Target, nucleoredoxin-like protein 2 from Haliotis (possibly one domain of it): MISIAKAAGCASEGLNRYAMESDKPESTPQPPPNPFKDCWLLTKEHFNTDKYVPDRASYALVSGEEVTKERVTAVYFSASWCPPCQKFTPLLKQMYEDLRNRNAPLQVIFISFDRTKEMMKEYFLNCHGDWLAVPYDDPLREQLANKFNINAIPKLVVLRPDGEVITMRGRKDVQDKGMICFRSWQSAASLADNVSLSRTFSETRGVSVTRMDGETDE

Starting design, a 68-residue minibinder: QEEEEEEEQRRRNRSFFRYFMRRMERAAQKLASSGSSYSSAWVYNEDDDVTILPSPEELERLLAELDQ

A model of the two together, with the target as the first chain:
Amino acid sequence: MISIAKAAGCASEGLNRYAMESDKPESTPQPPPNPFKDCWLLTKEHFNTDKYVPDRASYALVSGEEVTKERVTAVYFSASWCPPCQKFTPLLKQMYEDLRNRNAPLQVIFISFDRTKEMMKEYFLNCHGDWLAVPYDDPLREQLANKFNINAIPKLVVLRPDGEVITMRGRKDVQDKGMICFRSWQSAASLADNVSLSRTFSETRGVSVTRMDGETDE
Amino acid sequence: QEEEEEEEQRRRNRSFFRYFMRRMERAAQKLASSGSSYSSAWVYNEDDDVTILPSPEELERLLAELDQ
């Protein structure tokens, strides 16, 4: 958000010169680095590996960089002991499923506040969508909770592909608007419409279709 | 001595996540020994569809009550 332009959509040369100077590479906020660039994330299949297949456990991890590339990333701070989280997770799951069926460029990454690895595992497997999670023992959990000053959950922090924050109020967006909120996130991320989302999906939120991904021209 | 304790406390407070998780683990252990597993109730605040994580002061007060 450009603080100078809060009251004005003005493109005139009347823009505050101080704001223009703050856009210099050294004095401007650099795009934050993608926080998932150098990490490996869990899938649900990580936990479905046979007990004695260590290579399969490693095989079920995915590159954070690859899975966030060219996607909006919703970072979901949550815990199984949290009743509002238990209420919100199904809403997020439904939205994610609907968007995935439309090939929308959304990634969801769970960061657990559960007290144990086992509680996180059961919560993730039983209640979450088929998205990703930061490993329980990975310092990235603490780093992101601190970076975003998480003091209440559920919290959904929505990021551009380059890691810049689109909104800190993603939970409220989902609760208030359902999957329509993704249109705003995608626009803020400057992502091209690179999926076969029909204009119907973009215009109509009341279309009652169980599966919406069967009409692509691919 | 006192400066070292204050510095350690400041260090713990600087990383709220780490502090919170450690104190939650201790509270859960106490509740488990009493046969109760409803630990989310005392850290849960039903305000506006979120659980507001307790401040360090609130959390320490709750833990002190569990010690009795």

The site on the target includes hydrophobic Trp81, Pro84 and Phe113, a loop from Ile150 to Pro154, and charged Lys87, Arg115, Glu142 and Arg171. The binder's first helix lies across target Trp81, Phe113 and Glu142, while binder Thr51 and Leu53, in a loop, form backbone hydrogen bonds with target Ile153 and Asn151. All structures and changes in binding described here are computed, not measured.

Each candidate edits the current lead, initially the starting design, and is compared with it.

## Candidate 1

Ala28Lys + Asp48Tyr is predicted to weaken binding. Binder Ala28 sits in the helix against target Arg115, and loop residue Asp48 grazes target Arg171. The variant cannot be placed reliably, but adding positive charge near one arginine and removing negative charge near another may both be unfavorable.

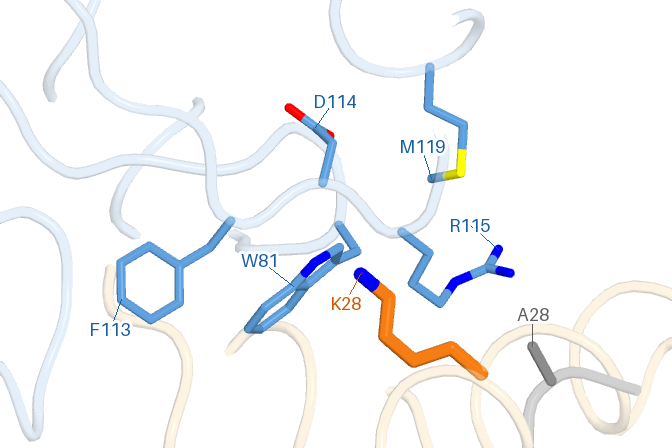
Ala28Lys overlaid on the earlier pose near target Trp81 and Arg115, with the old side chain gray, the new one orange and target residues blue. Each close-up shows one of several predicted models, with close polar atoms joined by dashes; only those that persist from model to model count as bonds in the text.

## Candidate 2

Arg18Asp + Ala28Trp + Ile52Asn scores below the current lead, with an uncertain pose. Binder Arg18 forms a salt bridge with target Glu142, which aspartate would be expected to repel. Tryptophan may also crowd target Arg115, whereas binder Ile52 has little contact to lose.

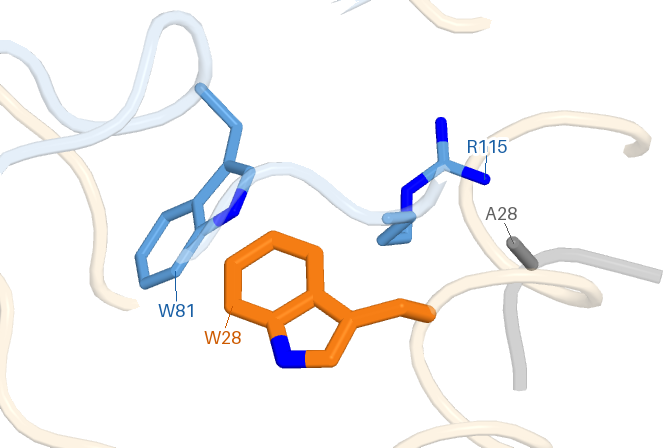
Ala28Trp overlaid on the earlier pose, with target Trp81 and Arg115.

## Candidate 3

With Ser15Gly + Arg18Glu + Met24Val, predicted binding is weaker. No dependable pose emerges. The edits remove the helix side chains that hydrogen-bond and pair with target Glu142, and shorten one that reaches target Trp81. Glycine and valine also tend to destabilize helices.

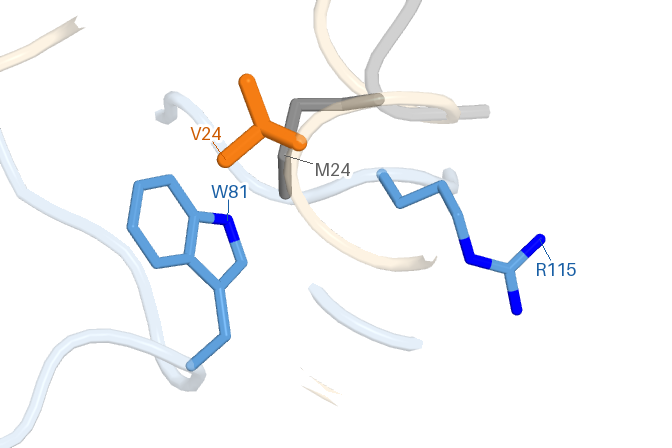
Met24Val with target Trp81 and Arg115.

## Candidate 4

Ser15Gly + Phe17Tyr + Ser40Arg is predicted to be deleterious. Binder Phe17 nestles among target Phe113, Arg141, Glu142 and Ala145, where an added hydroxyl may be hard to bury. Binder Ser15 again loses its hydrogen-bonding group, while Ser40 has no lasting contact. The pose is too uncertain to test these explanations.

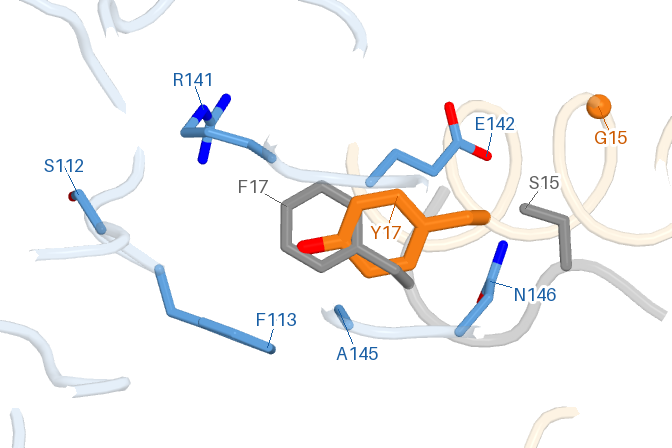
Phe17Tyr and Ser15Gly with target Phe113, Glu142 and Ala145.

## Candidate 5

Phe17His + Asp48Glu is predicted to be damaging, and the variant's placement is unclear. The edit near target Arg171 preserves charge, so the likelier cause is the smaller, more polar ring facing target Phe113 and Ala145.

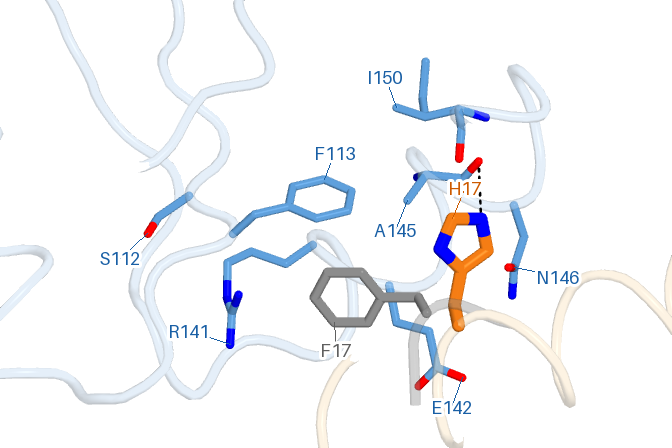
Phe17His with target Phe113, Arg141 and Ala145.

## Candidate 6

Glu25Asp + Tyr38Phe + Trp42Leu is predicted to strengthen binding greatly. None of the original residues touches the target consistently. Now the pose shifts: binder Asp25, in the helix, forms a salt bridge with target Arg115, and loop residues Phe38 and Leu42 close around target Trp81. Binder Ser39 also reaches that ring, and Leu53 meets target Ile150.

Covering the tryptophan while pairing the nearby arginine plausibly explains the gain, though no edit is isolated. All three carry forward in the current lead.

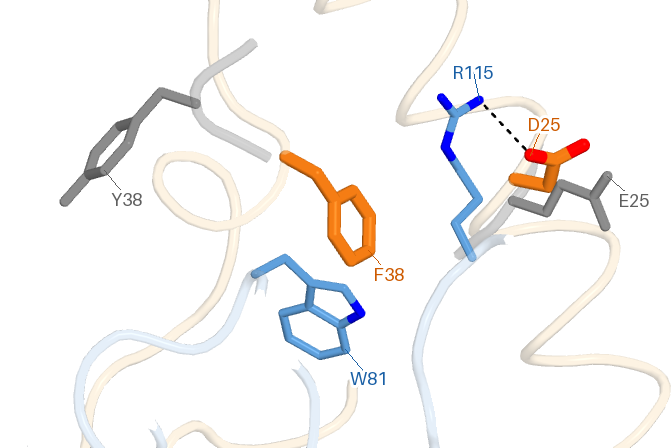
Tyr38Phe and Glu25Asp with target Trp81 and Arg115, the old binder overlaid on the new pose.

## Candidate 7

Phe17Trp + Thr51Ile is predicted to be advantageous. Binder Trp17 presents a larger ring to target Phe113, Arg141, Glu142 and Ala145. Binder Ile51 keeps the backbone hydrogen bond to target Ile153 and adds nonpolar contact with target Trp81, Cys82 and Pro84. Binder Leu53 now reaches that tryptophan too.

The extra burial appears to outweigh the loss of backbone hydrogen bonds to target Asn146 and of binder Arg18's packing against target Glu142. Both edits join the current lead.

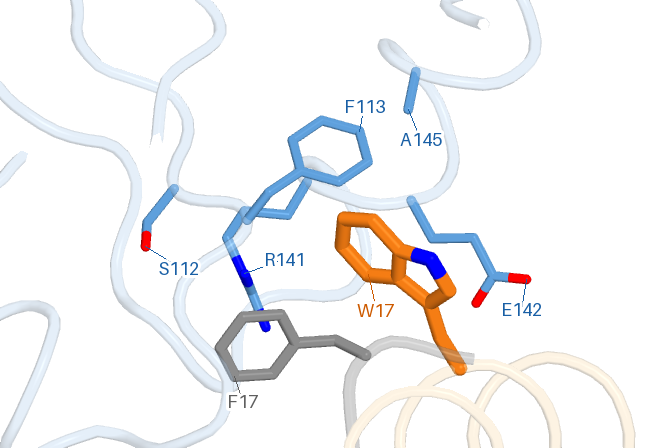
Phe17Trp with target Phe113, Arg141, Glu142 and Ala145, the old binder overlaid on the new pose.

## Candidate 8

Ala28Lys + Ser39Asp scores far below the current lead and yields no trustworthy pose. Lysine again brings like charge toward target Arg115. Binder Ser39 rests against target Pro83, which offers aspartate no charge partner.

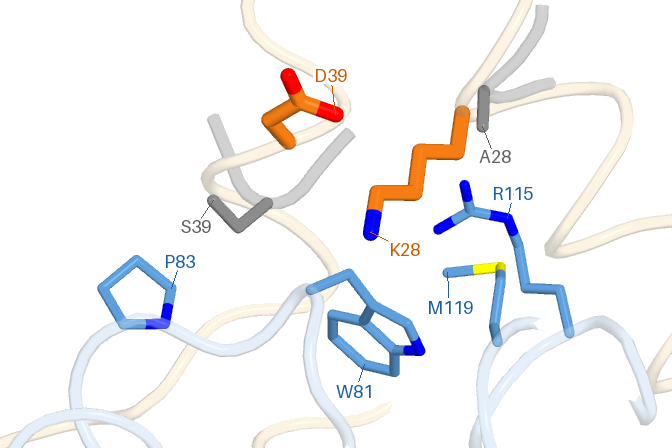
Ala28Lys and Ser39Asp overlaid on the earlier pose, with target Pro83 and Arg115.

## Candidate 9

Gln9Met + Phe16Glu is predicted to be neutral. Binder position 9 makes no lasting contact before or after, and position 16 loses only a glancing touch with target Glu142. These helix positions seem peripheral, and the current lead is unchanged.

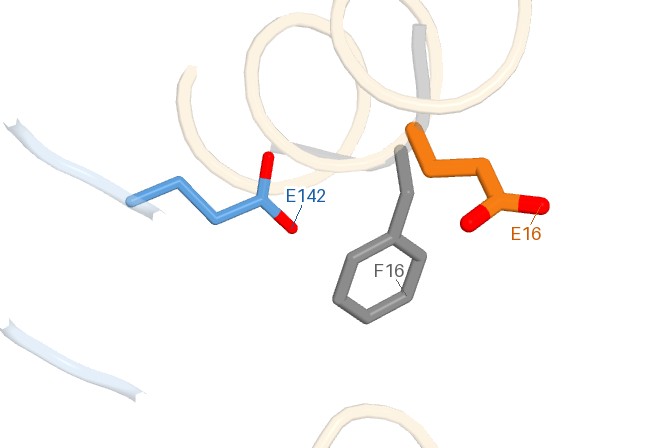
Phe16Glu with target Glu142.

## Candidate 10

For Trp17Ala + Ala28Glu + Asp48Gln, predicted binding is much weaker. Binder Ala17 retains contact only with target Glu142, abandoning Phe113, Arg141 and Ala145. Binder Glu28 gains a salt bridge to target Arg115, but Asp25 loses its own, and Phe38 leaves target Trp81. Binder Gln48 keeps the backbone hydrogen bond to target Arg171, with which binder Asp49 now pairs. The new charge pairs apparently cannot replace the lost aromatic packing.

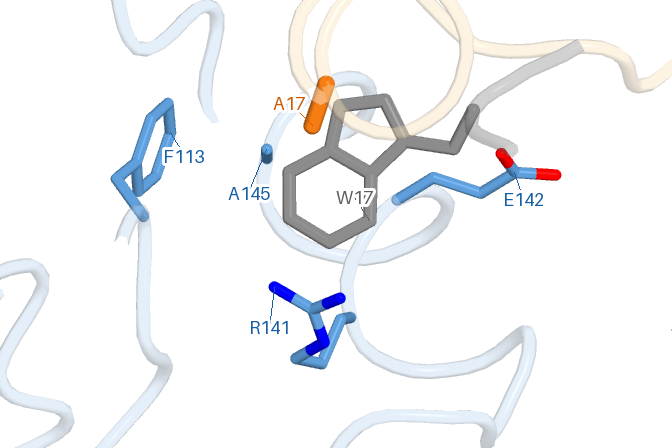
Trp17Ala with target Phe113, Arg141, Glu142 and Ala145, the old binder overlaid on the new pose.

## Candidate 11

Phe16His + Asp25Tyr + Phe38Val is predicted to be highly deleterious. Binder Tyr25 touches target Arg115 and Met119 but cannot form the salt bridge, and Val38 no longer reaches target Trp81 or Arg115. Binder Met24 and Ala28 also lose the arginine. Since candidate 9 tolerates an edit at position 16, the other two are the likelier causes.

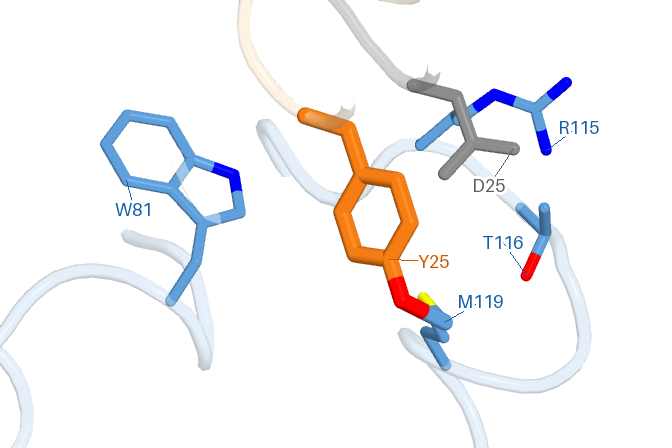
Asp25Tyr with target Arg115 and Met119.

## Candidate 12

Arg14Lys + Phe38Trp is predicted to weaken binding sharply. Binder Trp38 still meets target Trp81 and Arg115, while position 14 gives up only marginal contact with target Glu142. Elsewhere, binder Leu53 loses target Ile150. These small changes do not explain so large a drop.

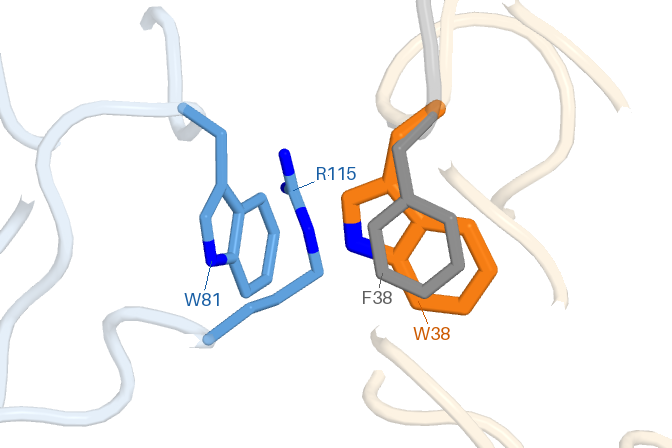
Phe38Trp with target Trp81 and Arg115, the old binder overlaid on the new pose.

## Candidate 13

Arg18Tyr + Asp48Lys + Ile51Val scores far below the current lead. Binder position 18 loses only a light touch with target Asp137, and Lys48 and Val51 keep their predecessors' partners, so the contacts offer little explanation. Lysine may repel target Arg171, and valine may fill the space by target Trp81 and Pro84 less fully.

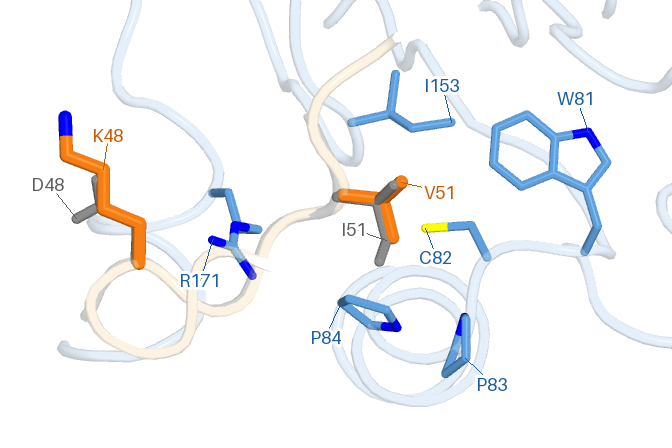
Ile51Val and Asp48Lys with target Trp81, Pro84 and Arg171.

## Candidate 14

Asp49Glu + Ile51Ala is predicted to be very damaging, leaving the pose unresolved. Alanine removes most of the side chain that meets target Trp81, Cys82 and Pro84. Glutamate keeps the charge, but its length could disturb binder Asp49's salt bridge with target Lys87.

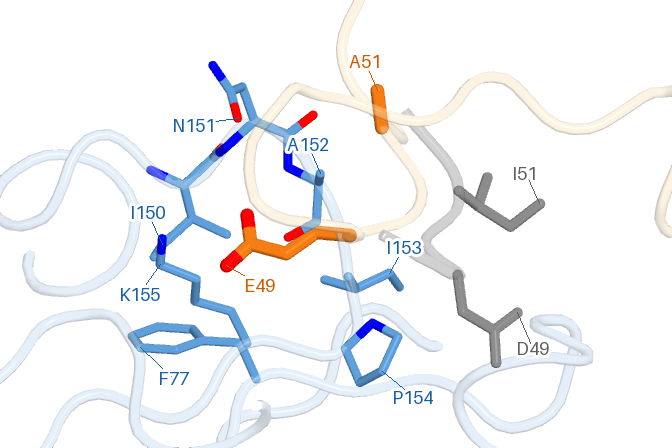
Asp49Glu and Ile51Ala overlaid on the earlier pose, with target Ala152, Ile153 and Pro154.

## Candidate 15

Predicted binding falls steeply with Trp17Phe + Leu53Ser, and no convincing pose is found. Binder Leu53 lies among target Trp81, Phe113, Ile150, Asn151 and Ile153, a largely hydrophobic setting ill suited to serine. Phenylalanine at binder position 17 already serves in candidate 6, making the lost leucine the stronger suspect.

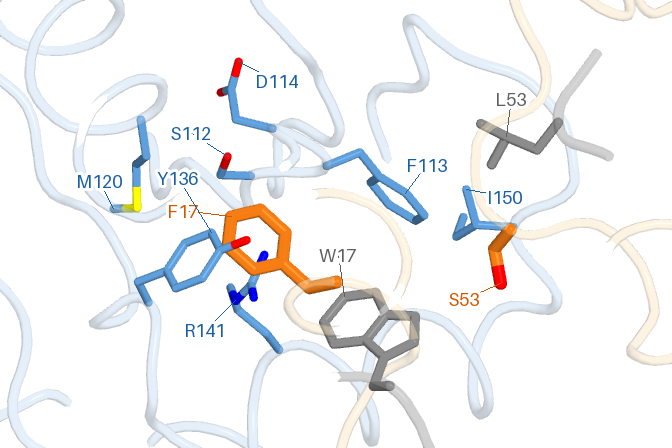
Leu53Ser and Trp17Phe overlaid on the earlier pose, with target Phe113, Arg141 and Ile150.

## Candidate 16

Met24Ile + Phe38Met + Leu42Phe is predicted to be strongly deleterious. Binder position 24 trades target Arg115 for Trp81, and Phe42 keeps leucine's contact with that ring. However, binder Met38 holds neither target residue, and Leu53 loses the tryptophan. The fit around it seems to depend on shape as well as hydrophobicity.

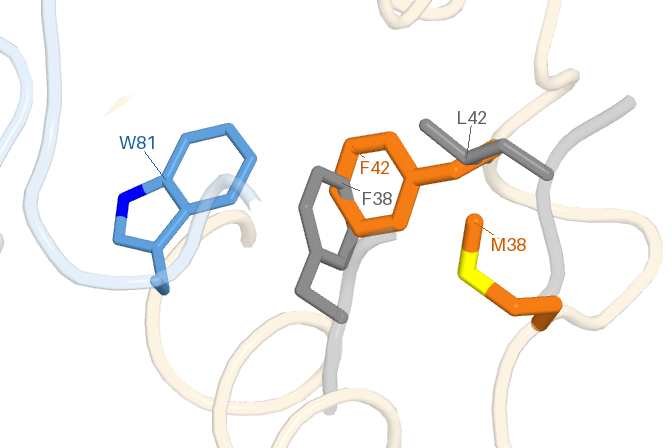
Phe38Met and Leu42Phe with target Trp81, the old binder overlaid on the new pose.

## Candidate 17

With Met21Gln + Ala28Met + Phe38Glu, predicted binding is far weaker and the placement doubtful. Polar side chains replace binder Met21 against target Phe113 and binder Phe38 against target Trp81, probably sacrificing nonpolar burial. Methionine also adds bulk beside target Arg115.

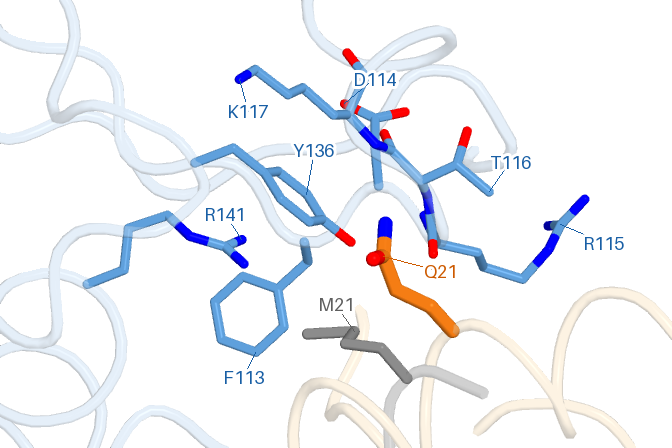
Met21Gln overlaid on the earlier pose, with target Phe113, Arg115 and Tyr136.

## What the predictions favor

The best design is candidate 7, carrying Phe17Trp + Glu25Asp + Tyr38Phe + Trp42Leu + Thr51Ile. It scores far above the starting design, and its interface is modelled with confidence.

Final sequence: QEEEEEEEQRRRNRSFWRYFMRRMDRAAQKLASSGSSFSSALVYNEDDDVIILPSPEELERLLAELDQ

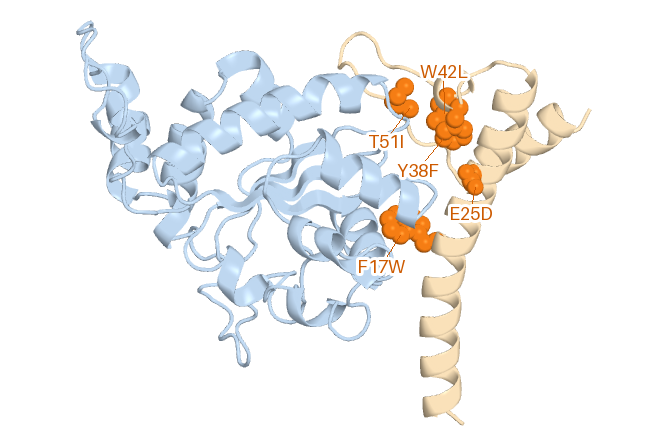
The final complex, with the target pale blue, the binder pale orange and side chains that differ from the start as orange spheres.

The predictions favor close nonpolar packing around target Trp81 and Phe113. Binder Phe38, Leu42 and Ile51 surround the tryptophan, a large aromatic at position 17 and Met21 cover the phenylalanine, and Leu53 spans both. Binder positions 51 and 53 also supply backbone hydrogen bonds to target Ile153 and Asn151. Around this core, the favored design pairs binder Asp25 with target Arg115 and binder Asp49 with target Lys87, and keeps position 28 small.

Because edits always come in groups, single-residue preferences remain inferences. The predictions argue against small or polar residues at binder positions 17, 51 and 53, against replacing binder Phe38 even with another hydrophobic residue, and against lysine at binder positions 28 and 48, beside the target's arginines. Binder positions 9 and 16 appear to leave room for variation.